# Lecture notes: a nanobody against copper resistance protein CopC

The target is copper resistance protein CopC from *Hyphomicrobium*, and the binder is a nanobody, with residues numbered sequentially along each chain. All structures and binding effects described here were computed, not measured.

Target sequence: MFRNKAHLIATALVLAASSPALAHEEAKGSHGGHVMEASGHHIEFVPSPTEVTFYLSDEAGKPIPSKDAKAKAFVQDGGKTTPLALTPADPDKLTAKLATPLTPGSKVAVTATMPDGHNLQARYVVP

Starting nanobody: QVQLQESGGGLVQPGGSLRLSCAASGTDDPLIYMGWYRQAPGKERELVASIIGSIMTKYAESVEGRFTISRDNVKNTLYLQMNSLKPEDTAMYYCRDEESGSWGQGTQVTVSS

Backbone model:
Amino acid sequence: MFRNKAHLIATALVLAASSPALAHEEAKGSHGGHVMEASGHHIEFVPSPTEVTFYLSDEAGKPIPSKDAKAKAFVQDGGKTTPLALTPADPDKLTAKLATPLTPGSKVAVTATMPDGHNLQARYVVP
Amino acid sequence: QVQLQESGGGLVQPGGSLRLSCAASGTDDPLIYMGWYRQAPGKERELVASIIGSIMTKYAESVEGRFTISRDNVKNTLYLQMNSLKPEDTAMYYCRDEESGSWGQGTQVTVSS
Repeated sequence: MFRNKAHLIATALVLAASSPALAHEEAKGSHGGHVMEASGHHIEFVPSPTEVTFYLSDEAGKPIPSKDAKAKAFVQDGGKTTPLALTPADPDKLTAKLATPLTPGSKVAVTATMPDGHNLQARYVVP
Repeated sequence: QVQLQESGGGLVQPGGSLRLSCAASGTDDPLIYMGWYRQAPGKERELVASIIGSIMTKYAESVEGRFTISRDNVKNTLYLQMNSLKPEDTAMYYCRDEESGSWGQGTQVTVSS
């Protein structure tokens, strides 16, 4: 079931790329976003036209509180770098409102210092 | 209050290399978004490179492929490795904490035959 129609679209062009091969396939999270692993934690990035959301979980995928995390995010679009005003949203989210939708292909960086002292960093490409 | 101190500038021949350092003090929090700028006599200060965390960098076109920005979070120190230096790279180089807007005092780089 996982080898459906996506197999037909990506096979010829992705495999022909002269770029270094990806070390791993991008993981999809339980909220349909892209999951990155950082310091034994998972951060799932879910953009929408009016908001970006980051979901925090431990290495087993169990949600962890966002309330006391010190987090920052930045969007890099062309030559411009713009901060995203992240706020915690219960129980496990960090959110930022968007005045305009993020441009596909832009890069997003998130950093977070957790109350236990772990420092998380991840980057994403906006789909 | 964040204080920034650059070092590592000097006189070097074209094609040479220098490594600049920027030590940060006056804060317990990590400085996440930082940059290197330069200013030649009679010109405006321009961005050379910036870094967010250890995961996202940006370079001016004139230095891409020759300069590398990096950081050591334990020492709270920002670096600029400058290779294949050209006379056009001659300038006073400053580090900046982009969030607070604090500047260092600068370190002079002179590339001359």

## Trial 1: G53R, S54N and I55D

Variant G53R/S54N/I55D was annotated as strongly affinity-lowering by prediction, so the starting design remained the current lead. All three mutations fell in CDR2. In the lead, Gly53 came only marginally near target Gln121, and the backbone of Ser54 hydrogen-bonded to that same glutamine. Ile55 lay against target Ala109, Gln121 and Ala122, and its backbone hydrogen-bonded to Arg123. No reliable placement was found for the variant, so its new contacts cannot be read. One plausible factor is that a charged aspartate replaced a greasy side chain at 55, but the three mutations cannot be separated.

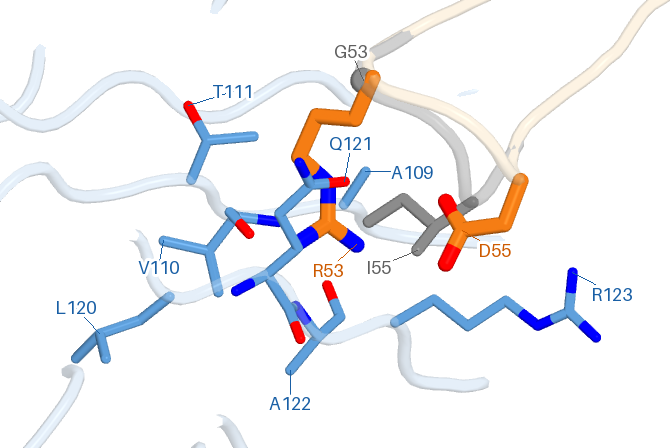
Close-up of G53R and I55D, with the variant laid onto the earlier design's pose: old side chains gray, new ones orange, and target residues, including Ala109, Gln121, Ala122 and Arg123, blue. Only one of the repeated predictions is pictured each time, with dashes for its possible hydrogen bonds; the discussion ignores those that don't recur across predictions.

## Trial 2: I52L

Taken alone, the I52L variant was predicted to bind the target much less tightly than the current lead, which stayed in place. Ile52, in CDR2, rested against target Phe74. The model gave no dependable position for Leu52, so what replaced that contact is unknown. Leucine is as greasy as isoleucine and about the same size, so loss of hydrophobic character is not the explanation. The difference in side-chain shape probably mattered.

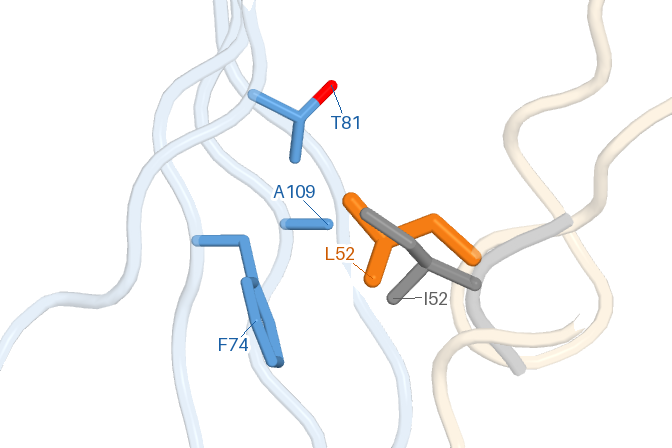
Close-up of I52L, with target residues Phe74, Thr81 and Ala109.

## Trial 3: I52Y and M56S

With I52Y and M56S tried together, binding to the target dropped sharply, per model, and the lead was unchanged. Ile52 had its contact with target Phe74. Met56, also in CDR2, reached across target Gln76, Lys107 and Ala109. The variant's pose was too uncertain to show what either new residue did. Serine is shorter and more polar than methionine, so it probably could not cover the same surface. Tyrosine is much bulkier than isoleucine, and this trial cannot say which mutation did more harm.

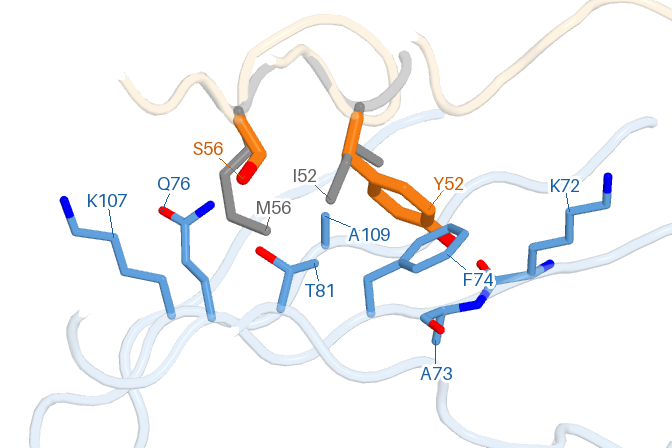
Close-up of I52Y and M56S, with the variant laid onto the earlier design's pose and target residues including Phe74, Gln76, Lys107 and Ala109.

## Trial 4: I52L and M56L

Bearing the I52L and M56L substitutions, the binder was predicted to bind the target far less strongly, and the lead stayed as it was. The positions were the same as in the previous trial: Ile52 against target Phe74, and Met56 against Gln76, Lys107 and Ala109. Once again the model offered no trustworthy pose. I52L had already produced a large predicted loss by itself, and the shape change at 52 may account for this result too. The effect of leucine at 56 therefore cannot be judged here.

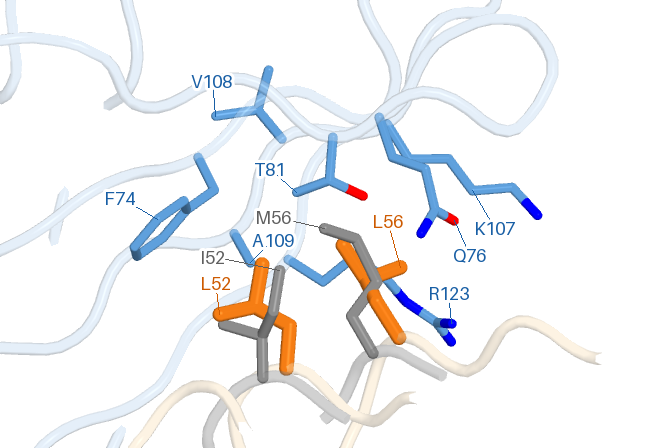
Close-up of I52L and M56L, with target residues including Phe74, Gln76, Lys107, Ala109 and Arg123.

## Trial 5: K58Q

Introduced into this binder, K58Q was a predicted improvement for binding, and the K58Q variant became the current lead. Lys58, at the end of CDR2, had lain against target Gly79 and hydrogen-bonded through its side chain to that residue's backbone. Gln58 kept both contacts and added a hydrogen bond and close contact with the side chain of target Gln76. Nearby, Met56 gained contact with target Arg123. This part of the target is rich in lysine, with Lys80 close by, so removing a positive charge from the binder probably helped.

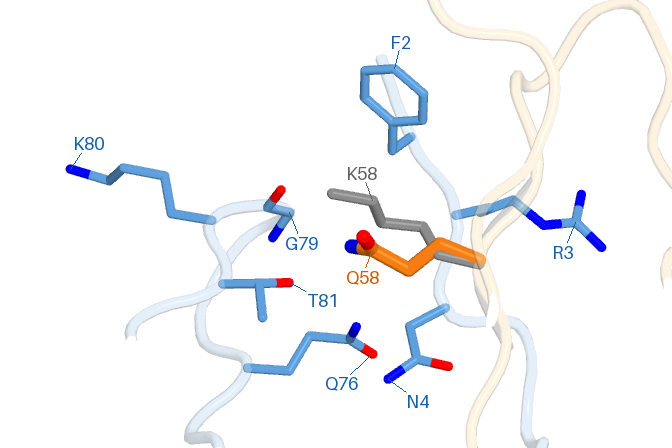
Close-up of K58Q, with the old binder laid onto the new pose and target residues including Gln76, Gly79, Lys80 and Thr81.

## Trial 6: I32L, G53H and Y59F

Variant I32L/G53H/Y59F was annotated as strongly affinity-lowering, again by prediction, and the K58Q design remained the lead. In CDR1, Ile32 had touched target Lys72 and Phe74, while Leu32 kept only Lys72. In CDR2, His53 gained contact with target Thr111 and Gln121, including a hydrogen bond to Gln121. Residue 59 had no steady target contact before or after. The binder also shifted, losing the Ser54 backbone bond to Gln121, the Met56 contact with Arg123 and the Gln58 bond to Gln76. Bulky histidine may have won its contacts at its neighbours' expense, though the mutations were not tested apart.

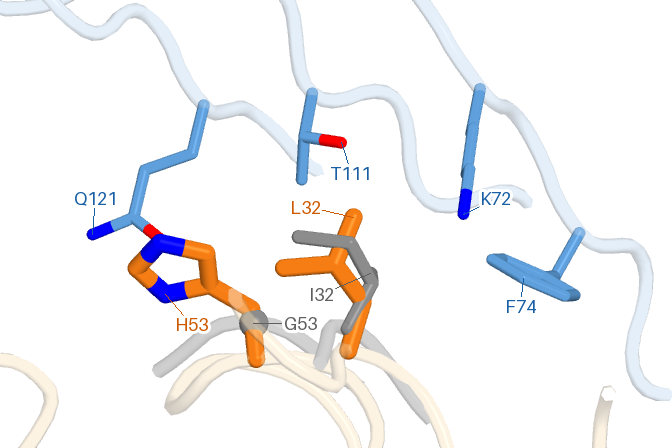
Close-up of I32L and G53H, with target residues Lys72, Phe74, Thr111 and Gln121.

## Trial 7: S54G and I55G

Taken together, S54G and I55G were predicted to leave the binder holding the target much less tightly than the current lead, which was kept. The backbone of residue 54 still hydrogen-bonded to target Gln121 and added a bond to Arg123. The backbone of residue 55 also kept its bond to Arg123. What vanished was the contact of the Ile55 side chain with target Ala109, Gln121 and Ala122. Elsewhere, Gln58 exchanged its bond to the backbone of Gly79 for one to Gly78, and Glu99 gained contact with Phe74. The backbone bonds probably could not make up for the missing greasy side chain.

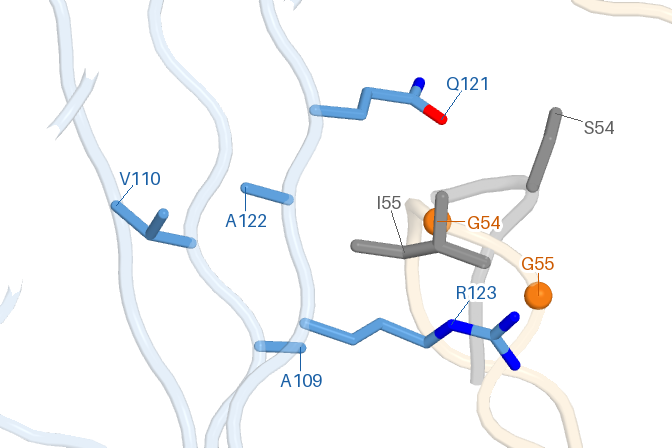
Close-up of S54G and I55G, with target residues including Ala109, Gln121, Ala122 and Arg123.

## Trial 8: Y33R and Q58S

With Y33R and Q58S tried together, binding dropped sharply, per model, and the lead did not change. In CDR1, Tyr33 had rested against target Phe74 and Thr81, whereas Arg33 touched only Phe74. In CDR2, Ser58 lost the hydrogen bonds to the Gln76 side chain and the Gly79 backbone, keeping only a marginal approach to Gln76. Replacing an aromatic ring with a positive charge probably suited this lysine-rich surface poorly. The share due to each mutation remains open.

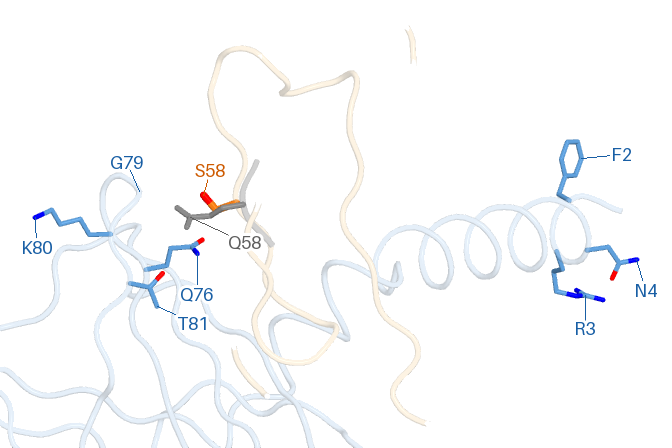
Close-up of Q58S, with target residues including Gln76, Gly79, Lys80 and Thr81.

## Trial 9: G53Q, M56A and Y59D

Bearing the G53Q, M56A and Y59D substitutions, the binder was predicted to bind the target far less strongly, so the K58Q design stayed in front. Of the three original residues, Met56 had by far the most to lose: it touched target Gln76, Lys107, Ala109 and Arg123. Gly53 was only marginally near Gln121, and Tyr59 had no steady target contact. The variant's pose could not be trusted, so no new contacts can be described. Alanine is probably too short to replace methionine's broad coverage, although the other two changes may have contributed.

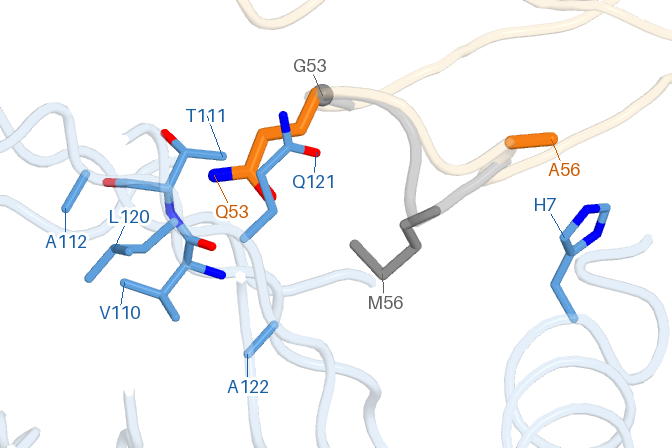
Close-up of G53Q and M56A, with the variant laid onto the earlier design's pose and target residues including Thr111, Gln121 and Ala122.

## Trial 10: G53N, M56L and T57E

Introduced into this binder together, G53N, M56L and T57E were a predicted setback for binding, plain rather than drastic, and the lead was retained. Asn53 gained hydrogen bonds to target Thr111 and Gln121. Leu56 still touched target Gln76, Lys107 and Ala109 but lost Arg123. Residue 57 stayed at the margin of Gln76 as either threonine or glutamate, and Ile52 gained contact with Ala109. On balance, these contacts do not explain the decline. They do show that extra hydrogen bonds need not bring a better prediction.

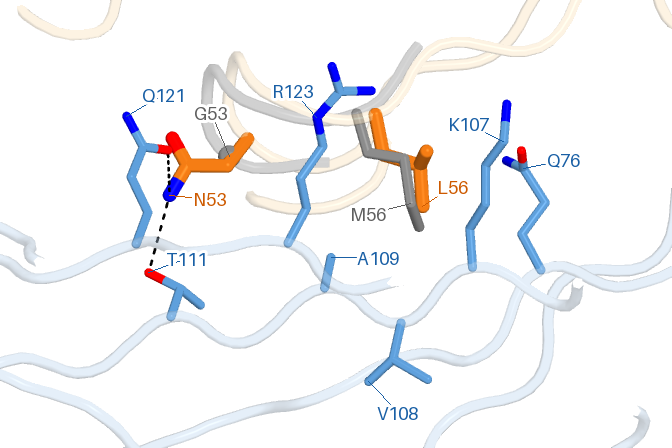
Close-up of G53N and M56L, with target residues including Gln76, Lys107, Ala109, Thr111, Gln121 and Arg123.

## Trial 11: I55G, Y59R and E99A

Variant I55G/Y59R/E99A was annotated as strongly affinity-lowering, as a prediction, and the lead held its place. Ile55 had supplied greasy contact with target Ala109, Gln121 and Ala122, plus its backbone bond to Arg123. Glu99, in CDR3, formed a salt bridge with target Lys72. Tyr59 had no steady contact to lose. No firm pose emerged for the variant. Alanine carries no charge to pair with Lys72, which probably hurt, but the loss of the isoleucine side chain came at the same time.

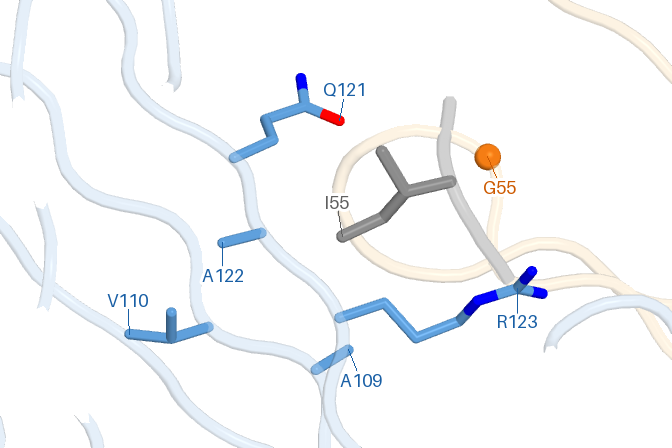
Close-up of I55G, with the variant laid onto the earlier design's pose and target residues including Ala109, Gln121, Ala122 and Arg123.

## Trial 12: I52Y

Taken alone, the I52Y variant was predicted to bind the target much less tightly than the current lead, which was kept. Ile52 still had its place against target Phe74, and the model could not settle where Tyr52 would go. Tyrosine might have been expected to suit a neighbouring phenylalanine, but its size was probably a poor match for the space isoleucine filled. This trial also shows that the mutation at 52 alone was enough for a large predicted loss.

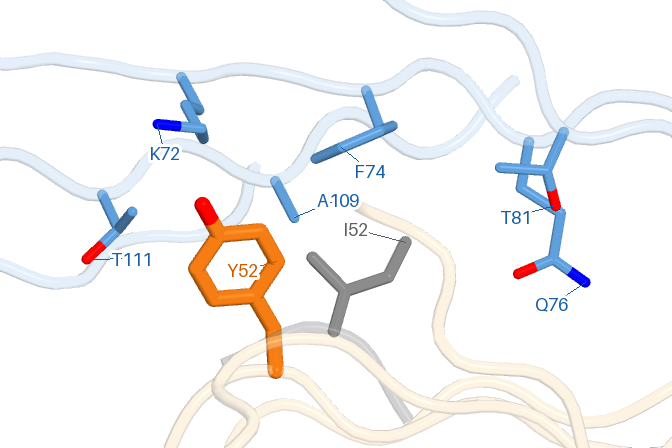
Close-up of I52Y, with target residues including Lys72, Phe74, Gln76, Thr81 and Ala109.

## Trial 13: Y33W, G53S and S54D

With Y33W, G53S and S54D tried together, binding rose, per model, and the variant became the current lead, with K58Q still present. Trp33 kept the contacts of Tyr33 with target Phe74 and Thr81 and extended to Pro83. The side chains of Ser53 and Asp54 both hydrogen-bonded to target Gln121, where residue 54 had previously used its backbone. Met56 also gained contact with Phe74. Tryptophan's larger aromatic surface probably helped, but the gain belongs to the set and cannot be assigned to one member.

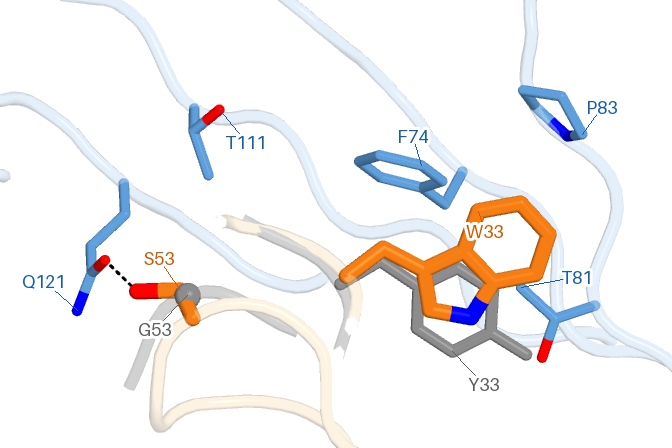
Close-up of Y33W and G53S, with target residues Phe74, Thr81, Pro83, Thr111 and Gln121.

## Trial 14: S50G and Q58S

Bearing the S50G and Q58S substitutions, the binder was predicted to bind the target with about the same strength, and the existing lead was kept. Ser50, in CDR2, had been only marginally near target Thr81, and Gly50 had no steady contact. Gln58 was now hydrogen-bonded to Thr81. Ser58 lost that bond and stayed at the edge of Gln76, Gly79 and Thr81. Serine is uncharged, like glutamine, which may be why the exchange was tolerated in this setting.

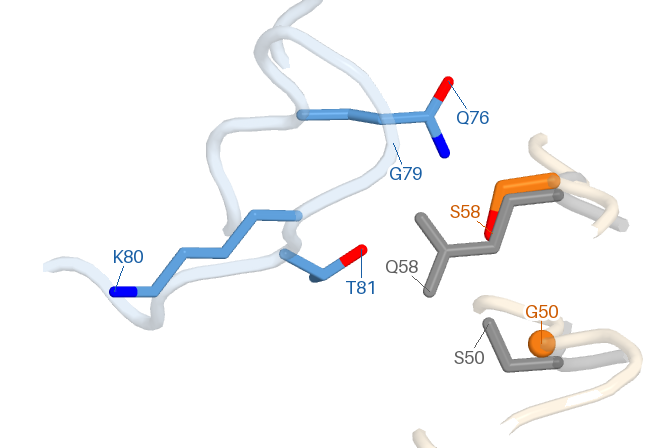
Close-up of S50G and Q58S, with target residues Gln76, Gly79, Lys80 and Thr81.

## Trial 15: I55L

Introduced into this binder, I55L was a predicted setback for binding, and the lead was unchanged. Leu55 preserved the side-chain contacts with target Ala109, Gln121 and Ala122, but the backbone bond from residue 55 to Arg123 disappeared. So did the Asp54 bond to Gln121 and the Met56 contact with Phe74. Since leucine is just as greasy, its different shape probably disturbed the fit of this stretch.

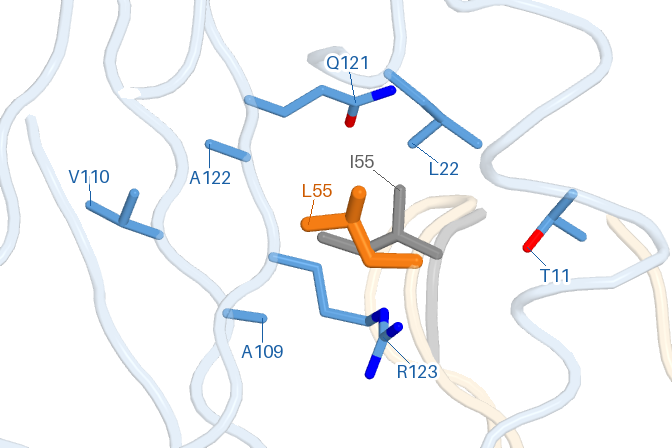
Close-up of I55L, with the old binder laid onto the new pose and target residues including Ala109, Gln121, Ala122 and Arg123.

## Trial 16: T57R

Variant T57R was annotated as affinity-preserving, with predicted binding about the same, and the lead was not replaced. Thr57, in CDR2, had been only marginally near target Gln76, and Arg57 was no closer. A side chain with so little contact probably has little influence, even when it gains a positive charge.

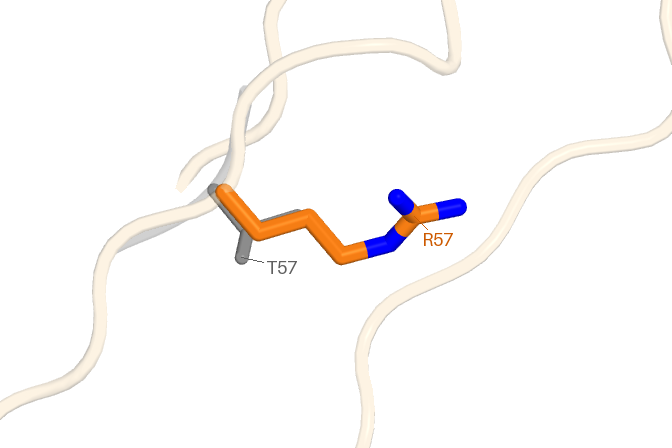
Close-up of T57R, where no target residue is close enough to be drawn.

## Trial 17: T57P and E98I

Taken together, T57P and E98I were predicted to make the binder hold the target more tightly than the current lead, and the variant took over that role. The backbone of Pro57 hydrogen-bonded to target Gln76, which Thr57 had only approached. Residue 98, in CDR3, had no steady target contact as either glutamate or isoleucine. Ile32 gained contact with Lys72, and Ile52 with Thr81. Proline's restricted backbone may have favoured the new arrangement, but E98I was never tested separately, so its share is unknown.

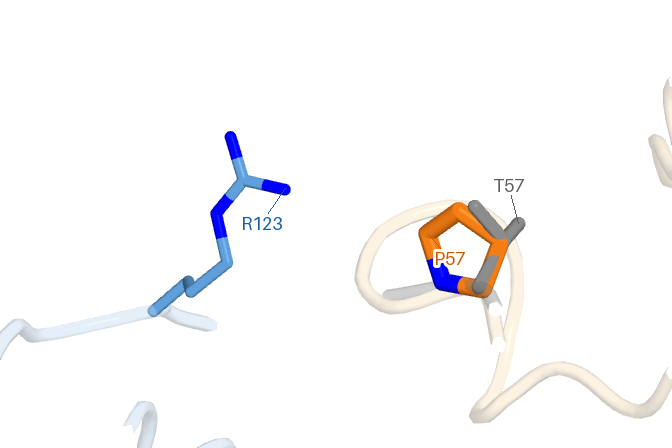
Close-up of T57P, with target residue Arg123.

## Trial 18: S53G

With S53G tried alone, binding dropped, per model, and the lead stayed as it was. Ser53 had hydrogen-bonded to target Gln121, while Gly53 came only marginally near it. The binder shifted. The Asp54 backbone gained a bond to Gln121, and Gln58 gained contact with Gln76. Against that, Ile52 lost Thr81, Met56 lost Phe74, and the Pro57 backbone lost its bond to Gln76. Glycine has no side chain to offer Gln121, which probably contributed to the decline.

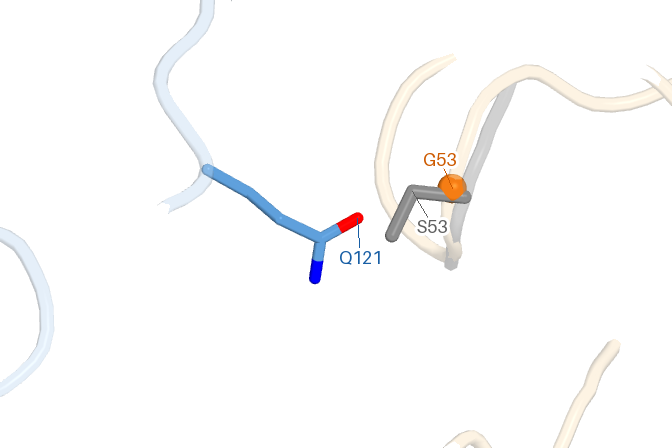
Close-up of S53G, with the old binder laid onto the new pose and target residue Gln121.

## The final design

The best design overall was the T57P/E98I variant. It carried Y33W, G53S, S54D, T57P, K58Q and E98I relative to the start, and was predicted to bind far better than the starting nanobody.

Final nanobody: QVQLQESGGGLVQPGGSLRLSCAASGTDDPLIWMGWYRQAPGKERELVASIISDIMPQYAESVEGRFTISRDNVKNTLYLQMNSLKPEDTAMYYCRDIESGSWGQGTQVTVSS

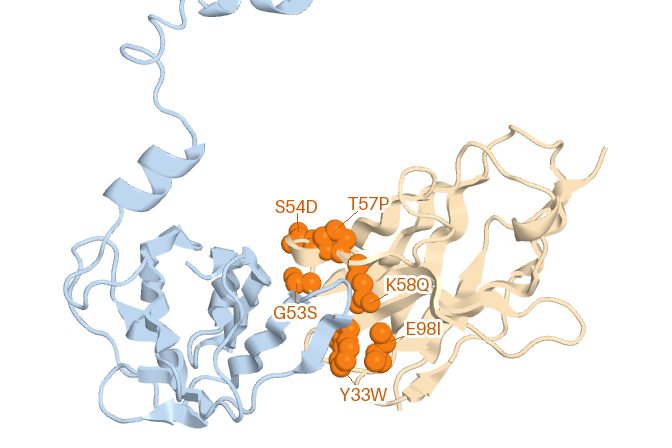
The whole final complex, with the target pale blue, the binder pale orange, and the side chains that differ from the start shown as orange spheres.

## What this target wants from a binder

The predictions favored a greasy and aromatic centre flanked by polar and charged contacts. At the centre, binder residue 52 favored isoleucine: leucine and tyrosine each brought a large predicted loss alone. Position 55 also favored isoleucine, against target Gln121 and Ala122. Leucine alone was worse there, and aspartate and glycine appeared only in sets that did much worse. Met56 spanned the most target residues. Serine, alanine and leucine all failed to improve on it, though always alongside other mutations.

Position 33 favored a large aromatic residue facing target Phe74, Thr81 and Pro83. Tryptophan arrived in an improved set, and arginine in a much poorer one. At 53, a small polar serine suited Gln121: going back to glycine was worse, and larger residues appeared only in losing sets. Asp54 also bonded to Gln121, but its own contribution was never isolated.

The target's lysines favored negative or neutral partners. Asp29 and Glu99 formed salt bridges with Lys70 and Lys72, although only Glu99 was ever mutated, and never alone. At 58, neutral glutamine was better than lysine, and serine was tolerated in one later pairing. At 57, the side chain seemed to matter little, while proline came with a gain shared with E98I.

The predictions therefore advise against reshaping the isoleucines at 52 and 55, shortening Met56, or placing positive charge at 33 or 58. They also caution against counting hydrogen bonds alone, since several variants gained them and still fell behind.